# A nanobody against a Bacillota nucleotidyltransferase domain protein

The starting design is a 118-residue nanobody, modelled with all three of its CDR loops against a polymerase beta nucleotidyltransferase domain-containing protein from Bacillota.

Target sequence: MTTQEYLMARKSKDWKFNRVVSNNAFKNVNRIHPLKQKMVAQIVDQAKKDQAVRRIIIFGSSTRYDCDITSDLDICIDWNQDCYDKEGVLKPFTKNMRQTISSVTKGNADVVDYAYLDGTVLKDSVEKGVLVYEHNI

Starting nanobody: ELQLVESGGGLVQAGGSLTVSCAASGKKFRTYNLGWSRQAPGKERELVAVIVINGFTKYADTVKGRFTISRDNAKNTLYLQMNSLKPEDTAMYYCAAGQYTFWEFDYWGQGTQVTVSG

Predicted structure:
């Protein structure tokens, strides 16, 4: 896509990103910037394996055209309730998911816990984000 | 990437008060859970207080009612107000940041020494 084609497409309300992973790699793949699609696919694959996560929402620049190679992955994790102890702290068995996010993003992820969004300025950004995974129960 | 620098440590009399600060540099300070840990000579590092991105706090039983953790996202700064200090509060105090659990942090400061004399 040329710069001029990008600028013209950005004005369209129906704009979707080009796909660089399979069509069914994760939910809403066309709403995630191509630079981030492969890492999101790997994160969703881990979520399917360990079932610790209820939902994954991508927000921020990874859902916009101003995403570049230096952009962090802004990711909200909605953990299953049994991932929290009685004090509200995430249990150690969430380690595989956390390690996968760190590995595939090379430490360049901004991770937020959905359970702690109320009262933050981040809530609006996450609500405008893109659902990429939801556990079907 | 996220860098943490503590300040404000020093010598204080038992029963006194002291505030230590942690200046953060780097992106998106507001997305990190933050904490203070301390390490006394010959002891393992222990978590003292944490503050979550939504302002929720937890304290070690040994400091509840005496210490207050707070954050200023506009200034990228974390604070620990320590009141009614005891000699057993003497330790190196470390600022920490992480994005998941309160007890595992990804980034640590160099520490600031707090010494409480009787």
């Amino acid at each position: 896509m040329t710069t001029q084609e990008y600028l013209m497409a950005r004005k369209s309300k129906d704009w979707k990103f080009n796909r660089v992973v399979s069509n069914n790699a994760f939910k809403n793949v066309n709403r995630i910037h191509p630079l981030k699609q492969k890492m999101v696919a790997q994160i969703v694959d881990q979520a399917k394996k360990d079932q610790a996560v209820r939902r994954i929402i991508i927000f921020g620049s990874s859902t916009r055209y101003d995403c570049d190679i230096t952009s962090d992955l802004d990711i909200c994790i909605d953990w299953n309730q049994d991932c929290y102890d009685k004090e509200g702290v995430l249990k150690p068995f969430t380690k595989n998911m956390r390690q996968t996010i760190s590995s595939v993003t090379k430490g360049n992820a901004d991770v937020v816990d959905y359970a702690y969004l109320d009262g933050t300025v981040l809530k609006d950004s996450v609500e405008k984000g893109v659902l990429v995974y939801e556990h079907n129960i | 990437e996220l860098q943490l620098v503590e300040s404000g440590g020093g010598l204080v009399q038992a029963g006194g008060s002291l505030t230590v600060s942690c200046a953060a540099s780097g992106k998106k300070f507001r997305t990190y859970n933050l904490g203070w840990s301390r390490q006394a000579p010959g002891k393992e590092r222990e978590l003292v207080a944490v503050i979550v991105i939504n302002g929720f706090t937890k304290y070690a039983d040994t400091v509840k009612g005496r210490f207050t953790i707070s954050r200023d996202n506009a200034k990228n700064t974390l604070y620990l107000q320590m009141n009614s200090l005891k000699p057993e509060d003497t330790a190196m105090y470390y600022c920490a940041a992480g994005q998941y659990t309160f007890w595992e942090f990804d980034y640590w400061g160099q520490g600031t020494q707090v010494t409480v004399s009787g």

Numbering runs sequentially along each chain, without an antibody scheme. In CDR1, the binder's K28 forms salt bridges with target D74 and D110, and its T31 rests on target L122. In CDR2, V52 and N54 lie against target Y116, while K58 pairs with target E87. CDR3 sets Y100 among target W79, R98, I101 and V111, and lays F102 and W103 on target V89.

All structures and outcomes here are computed, and none is confirmed by experiment. Each step mutates the parent, meaning the best design so far.

## CDR3 and CDR2 at target W79 and Y116

Does the nanobody gain or lose affinity with Y100→K and T101→Y? It loses predicted affinity. In the parent, Y100 sits in a largely hydrophobic pocket and T101 hydrogen-bonds to the backbone of target L90. The variant cannot be placed reliably. A lysine beside target R98 is plausibly unfavorable, but either mutation could be responsible.

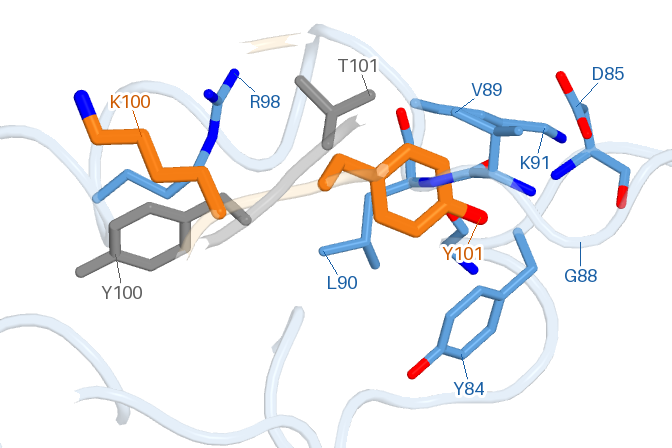
Y100→K and T101→Y, laid onto the parent's pose near target V89, L90 and R98, with old side chains gray, new ones orange and target residues blue. These views use one predicted model apiece and draw its polar contacts as dashes; only those that persist from model to model count as bonds in the text.

Is the variant with N54→R and Y100→N a poorer binder? Yes, it is predicted to be poorer, and its pose is uncertain. A long cation replaces the small amide against target Y116, and the pocket at target W79 loses its aromatic partner, so the two effects cannot be separated.

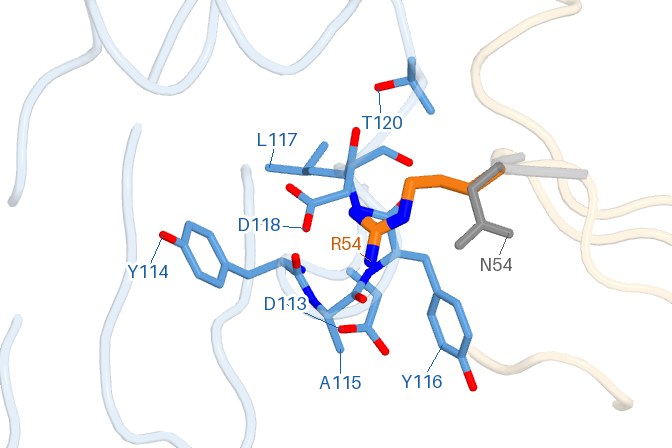
N54→R, laid onto the parent's pose near target Y116, D118 and T120.

## CDR1 and the neighboring loops

Is T31→Y tolerated without loss of affinity? Yes, and predicted affinity even improves, so this variant becomes the parent. The threonine touches only target L122, whereas the tyrosine also reaches target F59, D110 and V112 and hydrogen-bonds to D74. A ring tipped with a hydroxyl seems well suited to this hydrophobic patch with an acidic edge. In CDR3, F102 picks up target Y116 and T101 loses its hydrogen bond.

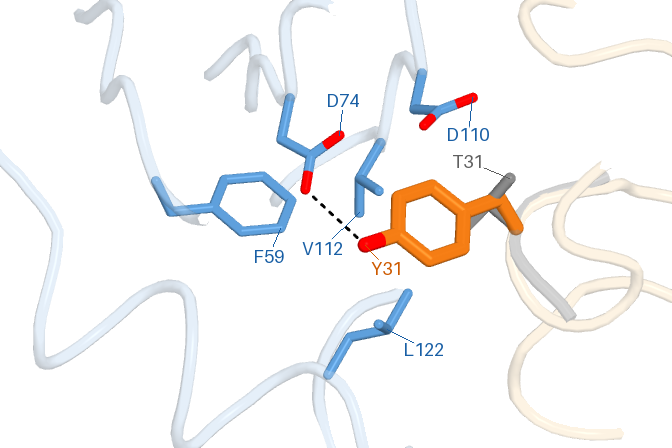
T31→Y among target F59, D74, D110, V112 and L122.

Are K27→H and N54→H likely to strengthen binding? No, they are expected to weaken it greatly. The parent's K27 forms a salt bridge with target D72, which a shorter, mostly neutral histidine would struggle to keep, and its N54 lies on target Y116. Without a dependable pose for the variant, the cause stays open.

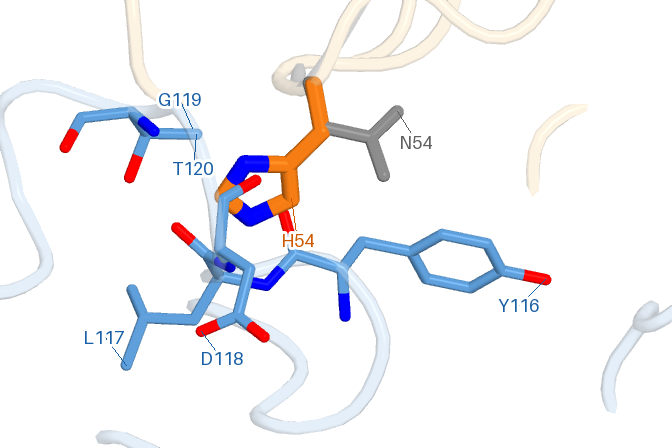
N54→H, laid onto the parent's pose beside target Y116, D118 and T120.

Do K28→Y and F102→L hurt binding? Yes, predicted binding suffers badly, and no clear pose emerges. One mutation removes the charge that pairs with target D74 and D110, and the other removes the ring lying on target V89 and Y116. This step alone cannot apportion the loss.

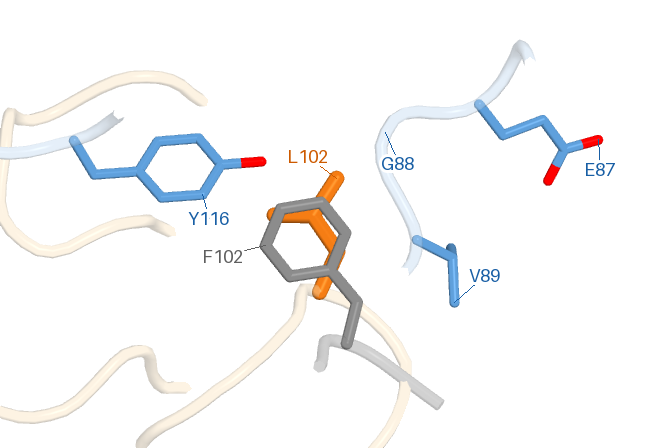
F102→L near target E87, G88, V89 and Y116.

## Around target V89, W79 and Y116

Does F102→P gain or lose affinity? Neither: predicted affinity is about the same, and the parent stays. Proline keeps the contact with target Y116 but gives up V89, and binder Q99 slips off target D110. The phenyl ring therefore appears dispensable.

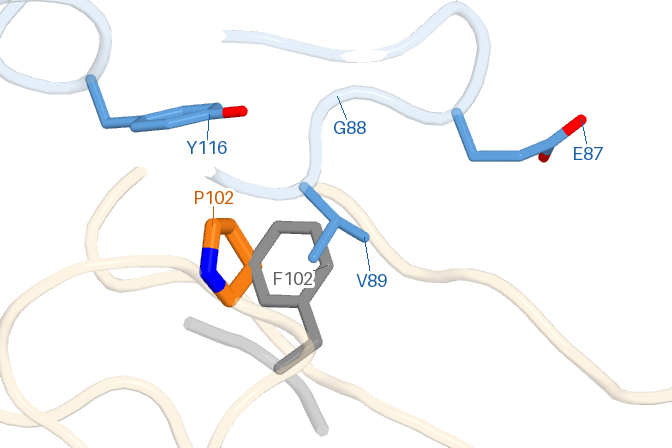
F102→P beside target E87, G88, V89 and Y116.

Do K28→S and Y100→W make a poorer binder? No, the modelled binder is roughly equivalent, and neither mutation is carried forward here. Serine loses the salt bridges to target D74 and D110, though binder K27 now pairs with target D110. Tryptophan holds target W79, R98 and V111 and adds I101, which this parent's tyrosine misses. Gains and losses may cancel.

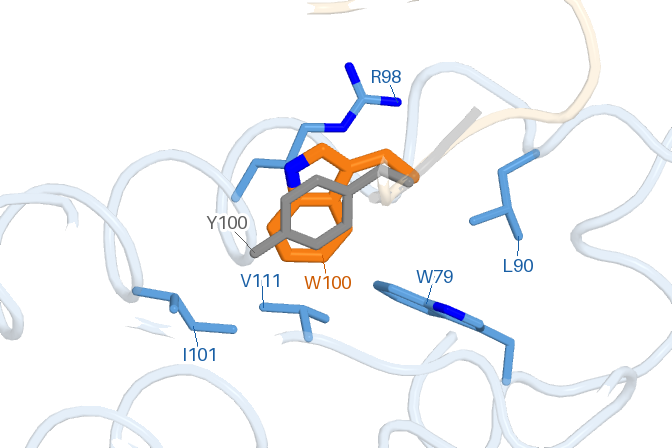
Y100→W among target W79, L90, R98, I101 and V111.

Is N54→Q tolerated? No, much of the predicted affinity is lost, and the nanobody finds no convincing placement. Glutamine has the same amide as the asparagine lying on target Y116, with just one more methylene. This suggests a site sensitive to side-chain geometry, though the contacts do not explain so large a loss.

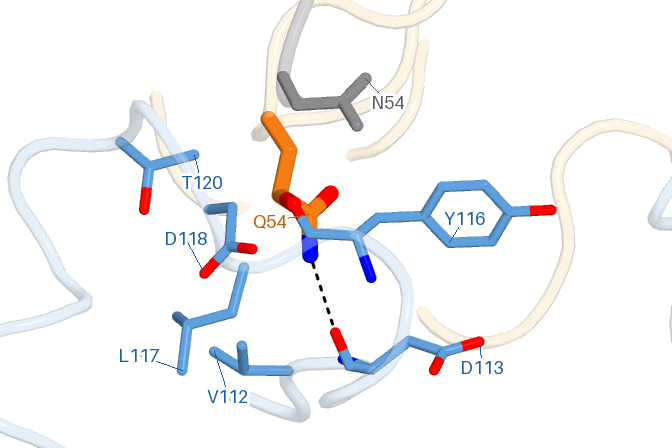
N54→Q near target D113, Y116, D118 and T120.

Are Y100→V and F102→V likely to strengthen binding? No, the prediction is weaker binding, with an unresolved pose. Small branched side chains replace the rings that meet target W79, R98 and V111, and target V89 and Y116. Since proline is tolerated at binder position 102, an underfilled pocket at position 100 is the likelier cause, though it is not isolated.

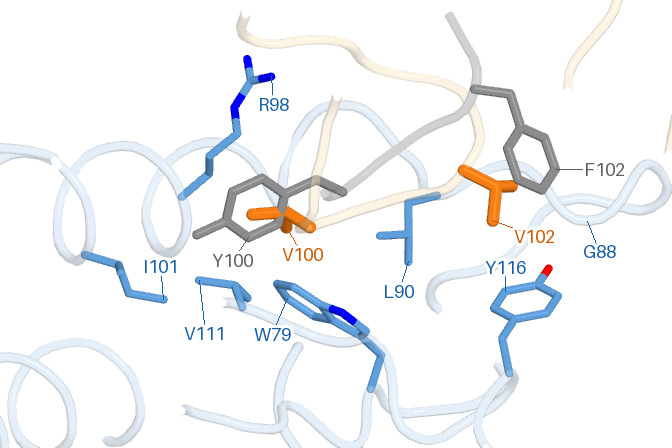
Y100→V and F102→V with target W79, R98, V111 and Y116.

## The patch at target F59 and the CDR2 contacts

Do Y31→M and K58→S hurt binding? Yes, computed binding falls sharply, and the variant's position is unclear. Methionine lacks the ring that lies on target F59 and the hydroxyl that bonds to target D74. Serine cannot replace the salt bridge to target E87. Both losses may contribute.

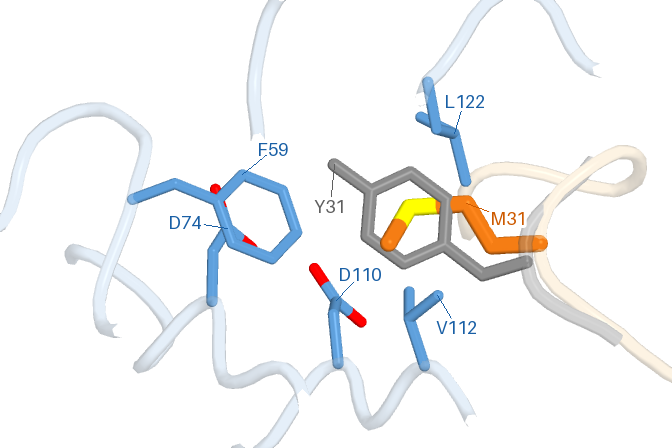
Y31→M among target F59, D74, D110, V112 and L122.

Does N54→E gain or lose affinity? It loses a great deal of predicted affinity, leaving no trustworthy pose. Like glutamine, glutamate is longer than the asparagine on target Y116. Its charge may also sit badly near target D118, but the neutral glutamine result suggests that shape matters in itself.

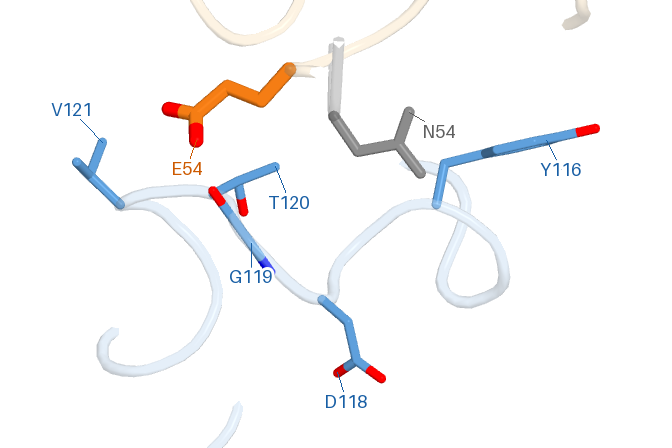
N54→E, laid onto the parent's pose near target Y116, D118 and T120.

Is the variant with Y31→W and Y100→R a poorer binder? Yes, it is predicted to be far poorer, and its contacts cannot be assigned. Tryptophan is bulkier than tyrosine and has no hydroxyl for target D74, while arginine would bring a positive charge to the pocket beside target R98. Either could disrupt the fit.

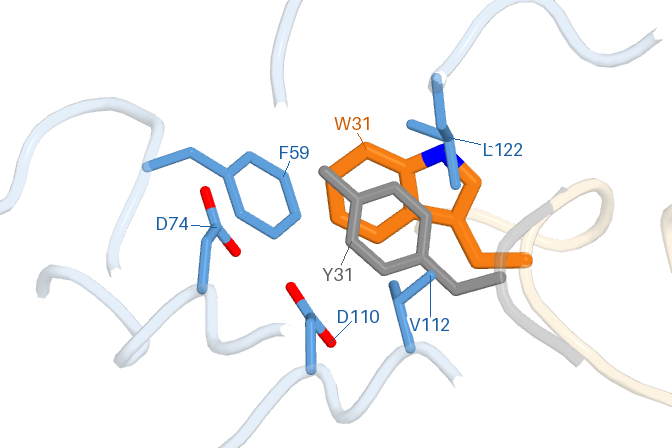
Y31→W beside target F59, D74, D110, V112 and L122.

## Packing across the CDR loops

Are R30→Y and Y100→W tolerated without loss of affinity? Yes, predicted affinity rises, and both pass into the new parent. Arginine only grazes target V121 and L122, whereas tyrosine settles against them. Tryptophan extends the pocket contacts to target I77 and I101, although binder K28 loses its salt bridges. Both rings plausibly cover hydrophobic surface better, but neither is tested alone.

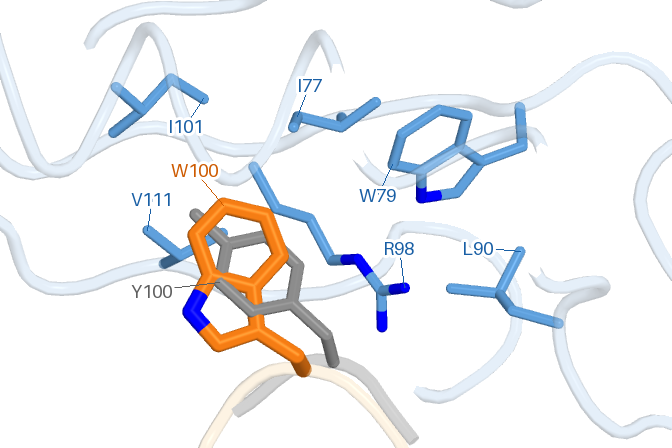
Y100→W among target I77, W79, R98, I101 and V111.

Are V52→A and N54→H likely to strengthen binding? No, they are expected to weaken it. Histidine still meets target Y116, but alanine loses the valine's hold on that ring, and binder W100 loses target I77. New hydrogen bonds from binder Q99 to the backbone of target A109 and V111 apparently do not make up for the thinner packing.

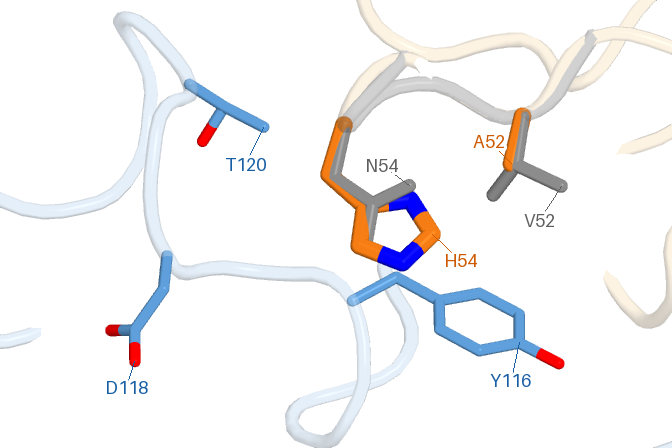
V52→A and N54→H beside target Y116, D118 and T120.

Do F102→Y and W103→V hurt binding? No, they help in the prediction, and this variant becomes the parent. Both positions stay on target V89, and the tyrosine adds a hydrogen bond to the backbone of target E87. Binder K28 regains its salt bridges and Q99 bonds to the backbone of target A109, while contacts with target V112 and I77 lapse. The added polar contacts may explain the gain, but the credit belongs to the pair.

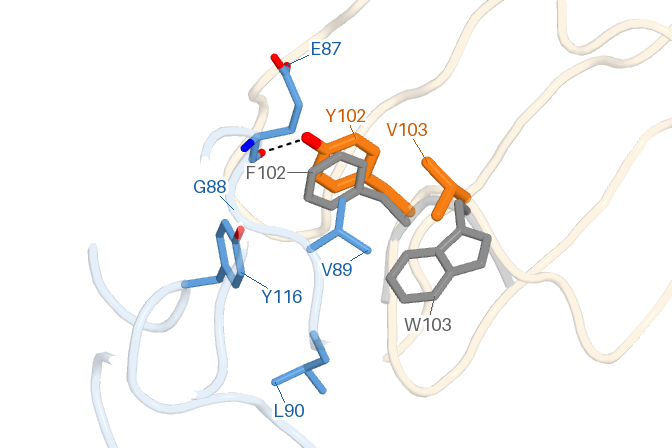
F102→Y and W103→V along target E87, G88, V89 and L90.

Does the nanobody gain or lose affinity with Y31→K and Q99→Y? Its predicted affinity drops steeply. Lysine forms salt bridges with target D74 and D110 but gives up the tyrosine's packing on target F59 and V111, and binder K28 trades target D74 for D72. The new Y99 keeps the glutamine's contacts and adds target D110. Charge pairing seems a poor substitute for the ring at binder position 31, though the second mutation may share the blame.

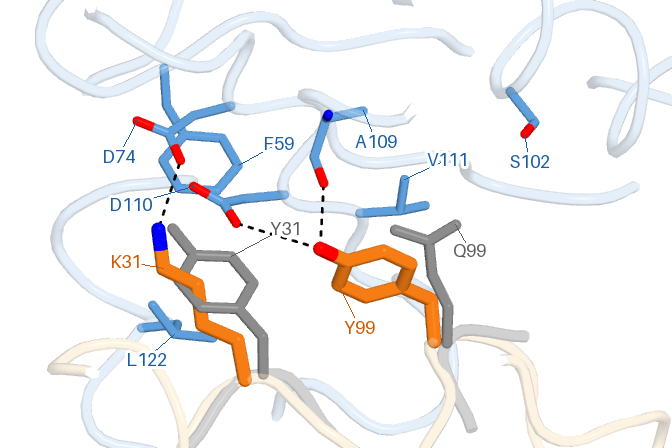
Y31→K and Q99→Y with target F59, D74, A109, D110 and V111.

Do I53→L and Y102→N make a poorer binder? Yes, the modelled binder is poorer. Leucine touches target Y116 and T120 just as isoleucine does. Asparagine only brushes target E87, G88 and V89, without the tyrosine's hydrogen bond or packing. That is the more visible loss, though the mutations are not separated.

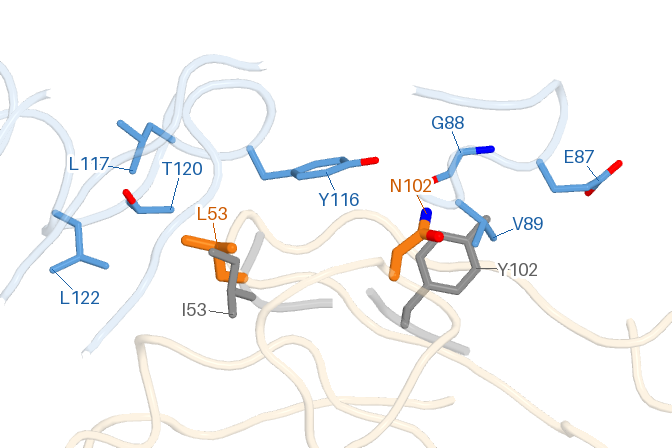
I53→L and Y102→N near target E87, V89, Y116 and T120.

Are N54→D and Y107→F tolerated? No, predicted affinity is lost. Aspartate still lies on target Y116, and binder position 107 makes no lasting target contact with either ring, so the contacts do not explain the result. One possibility is repulsion between the new carboxylate and target D118.

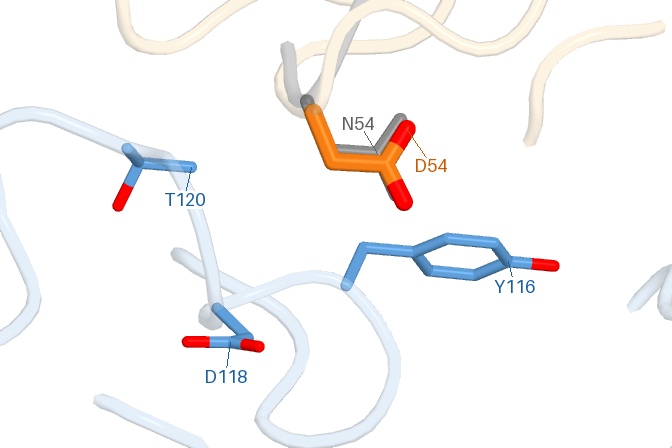
N54→D beside target Y116, D118 and T120.

## The whole interface

The best design overall carries R30→Y, T31→Y, Y100→W, F102→Y and W103→V. It is predicted to bind far better than the start, with moderate confidence in the modelled interface.

Final nanobody: ELQLVESGGGLVQAGGSLTVSCAASGKKFYYYNLGWSRQAPGKERELVAVIVINGFTKYADTVKGRFTISRDNAKNTLYLQMNSLKPEDTAMYYCAAGQWTYVEFDYWGQGTQVTVSG

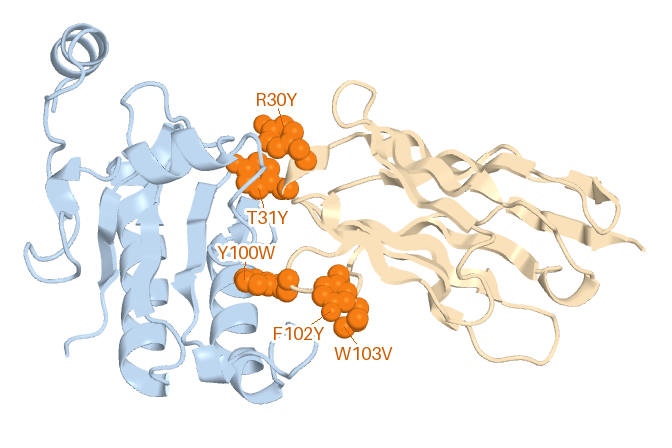
The final complex, with the target pale blue, the binder pale orange and the side chains that differ from the start as orange spheres.

The predictions favor aromatic side chains on this target's hydrophobic patches. The clearest case is tyrosine at binder position 31, covering target F59 and L122 while bonding to D74. Paired mutations also support Y30 on target V121 and L122, W100 in the pocket at target W79, and Y102 reaching the backbone of target E87, with valine sufficient at binder position 103.

Against target Y116, they favor keeping the binder's V52, I53 and especially N54. Salt bridges from binder K28, K58 and E104 to target D74 and D110, E87 and R98, respectively, surround this packing, though K28 appears replaceable in some settings. The predictions argue against longer or charged side chains at binder position 54, small or cationic ones at 100, and giving up the tyrosine at 31, even in exchange for salt bridges.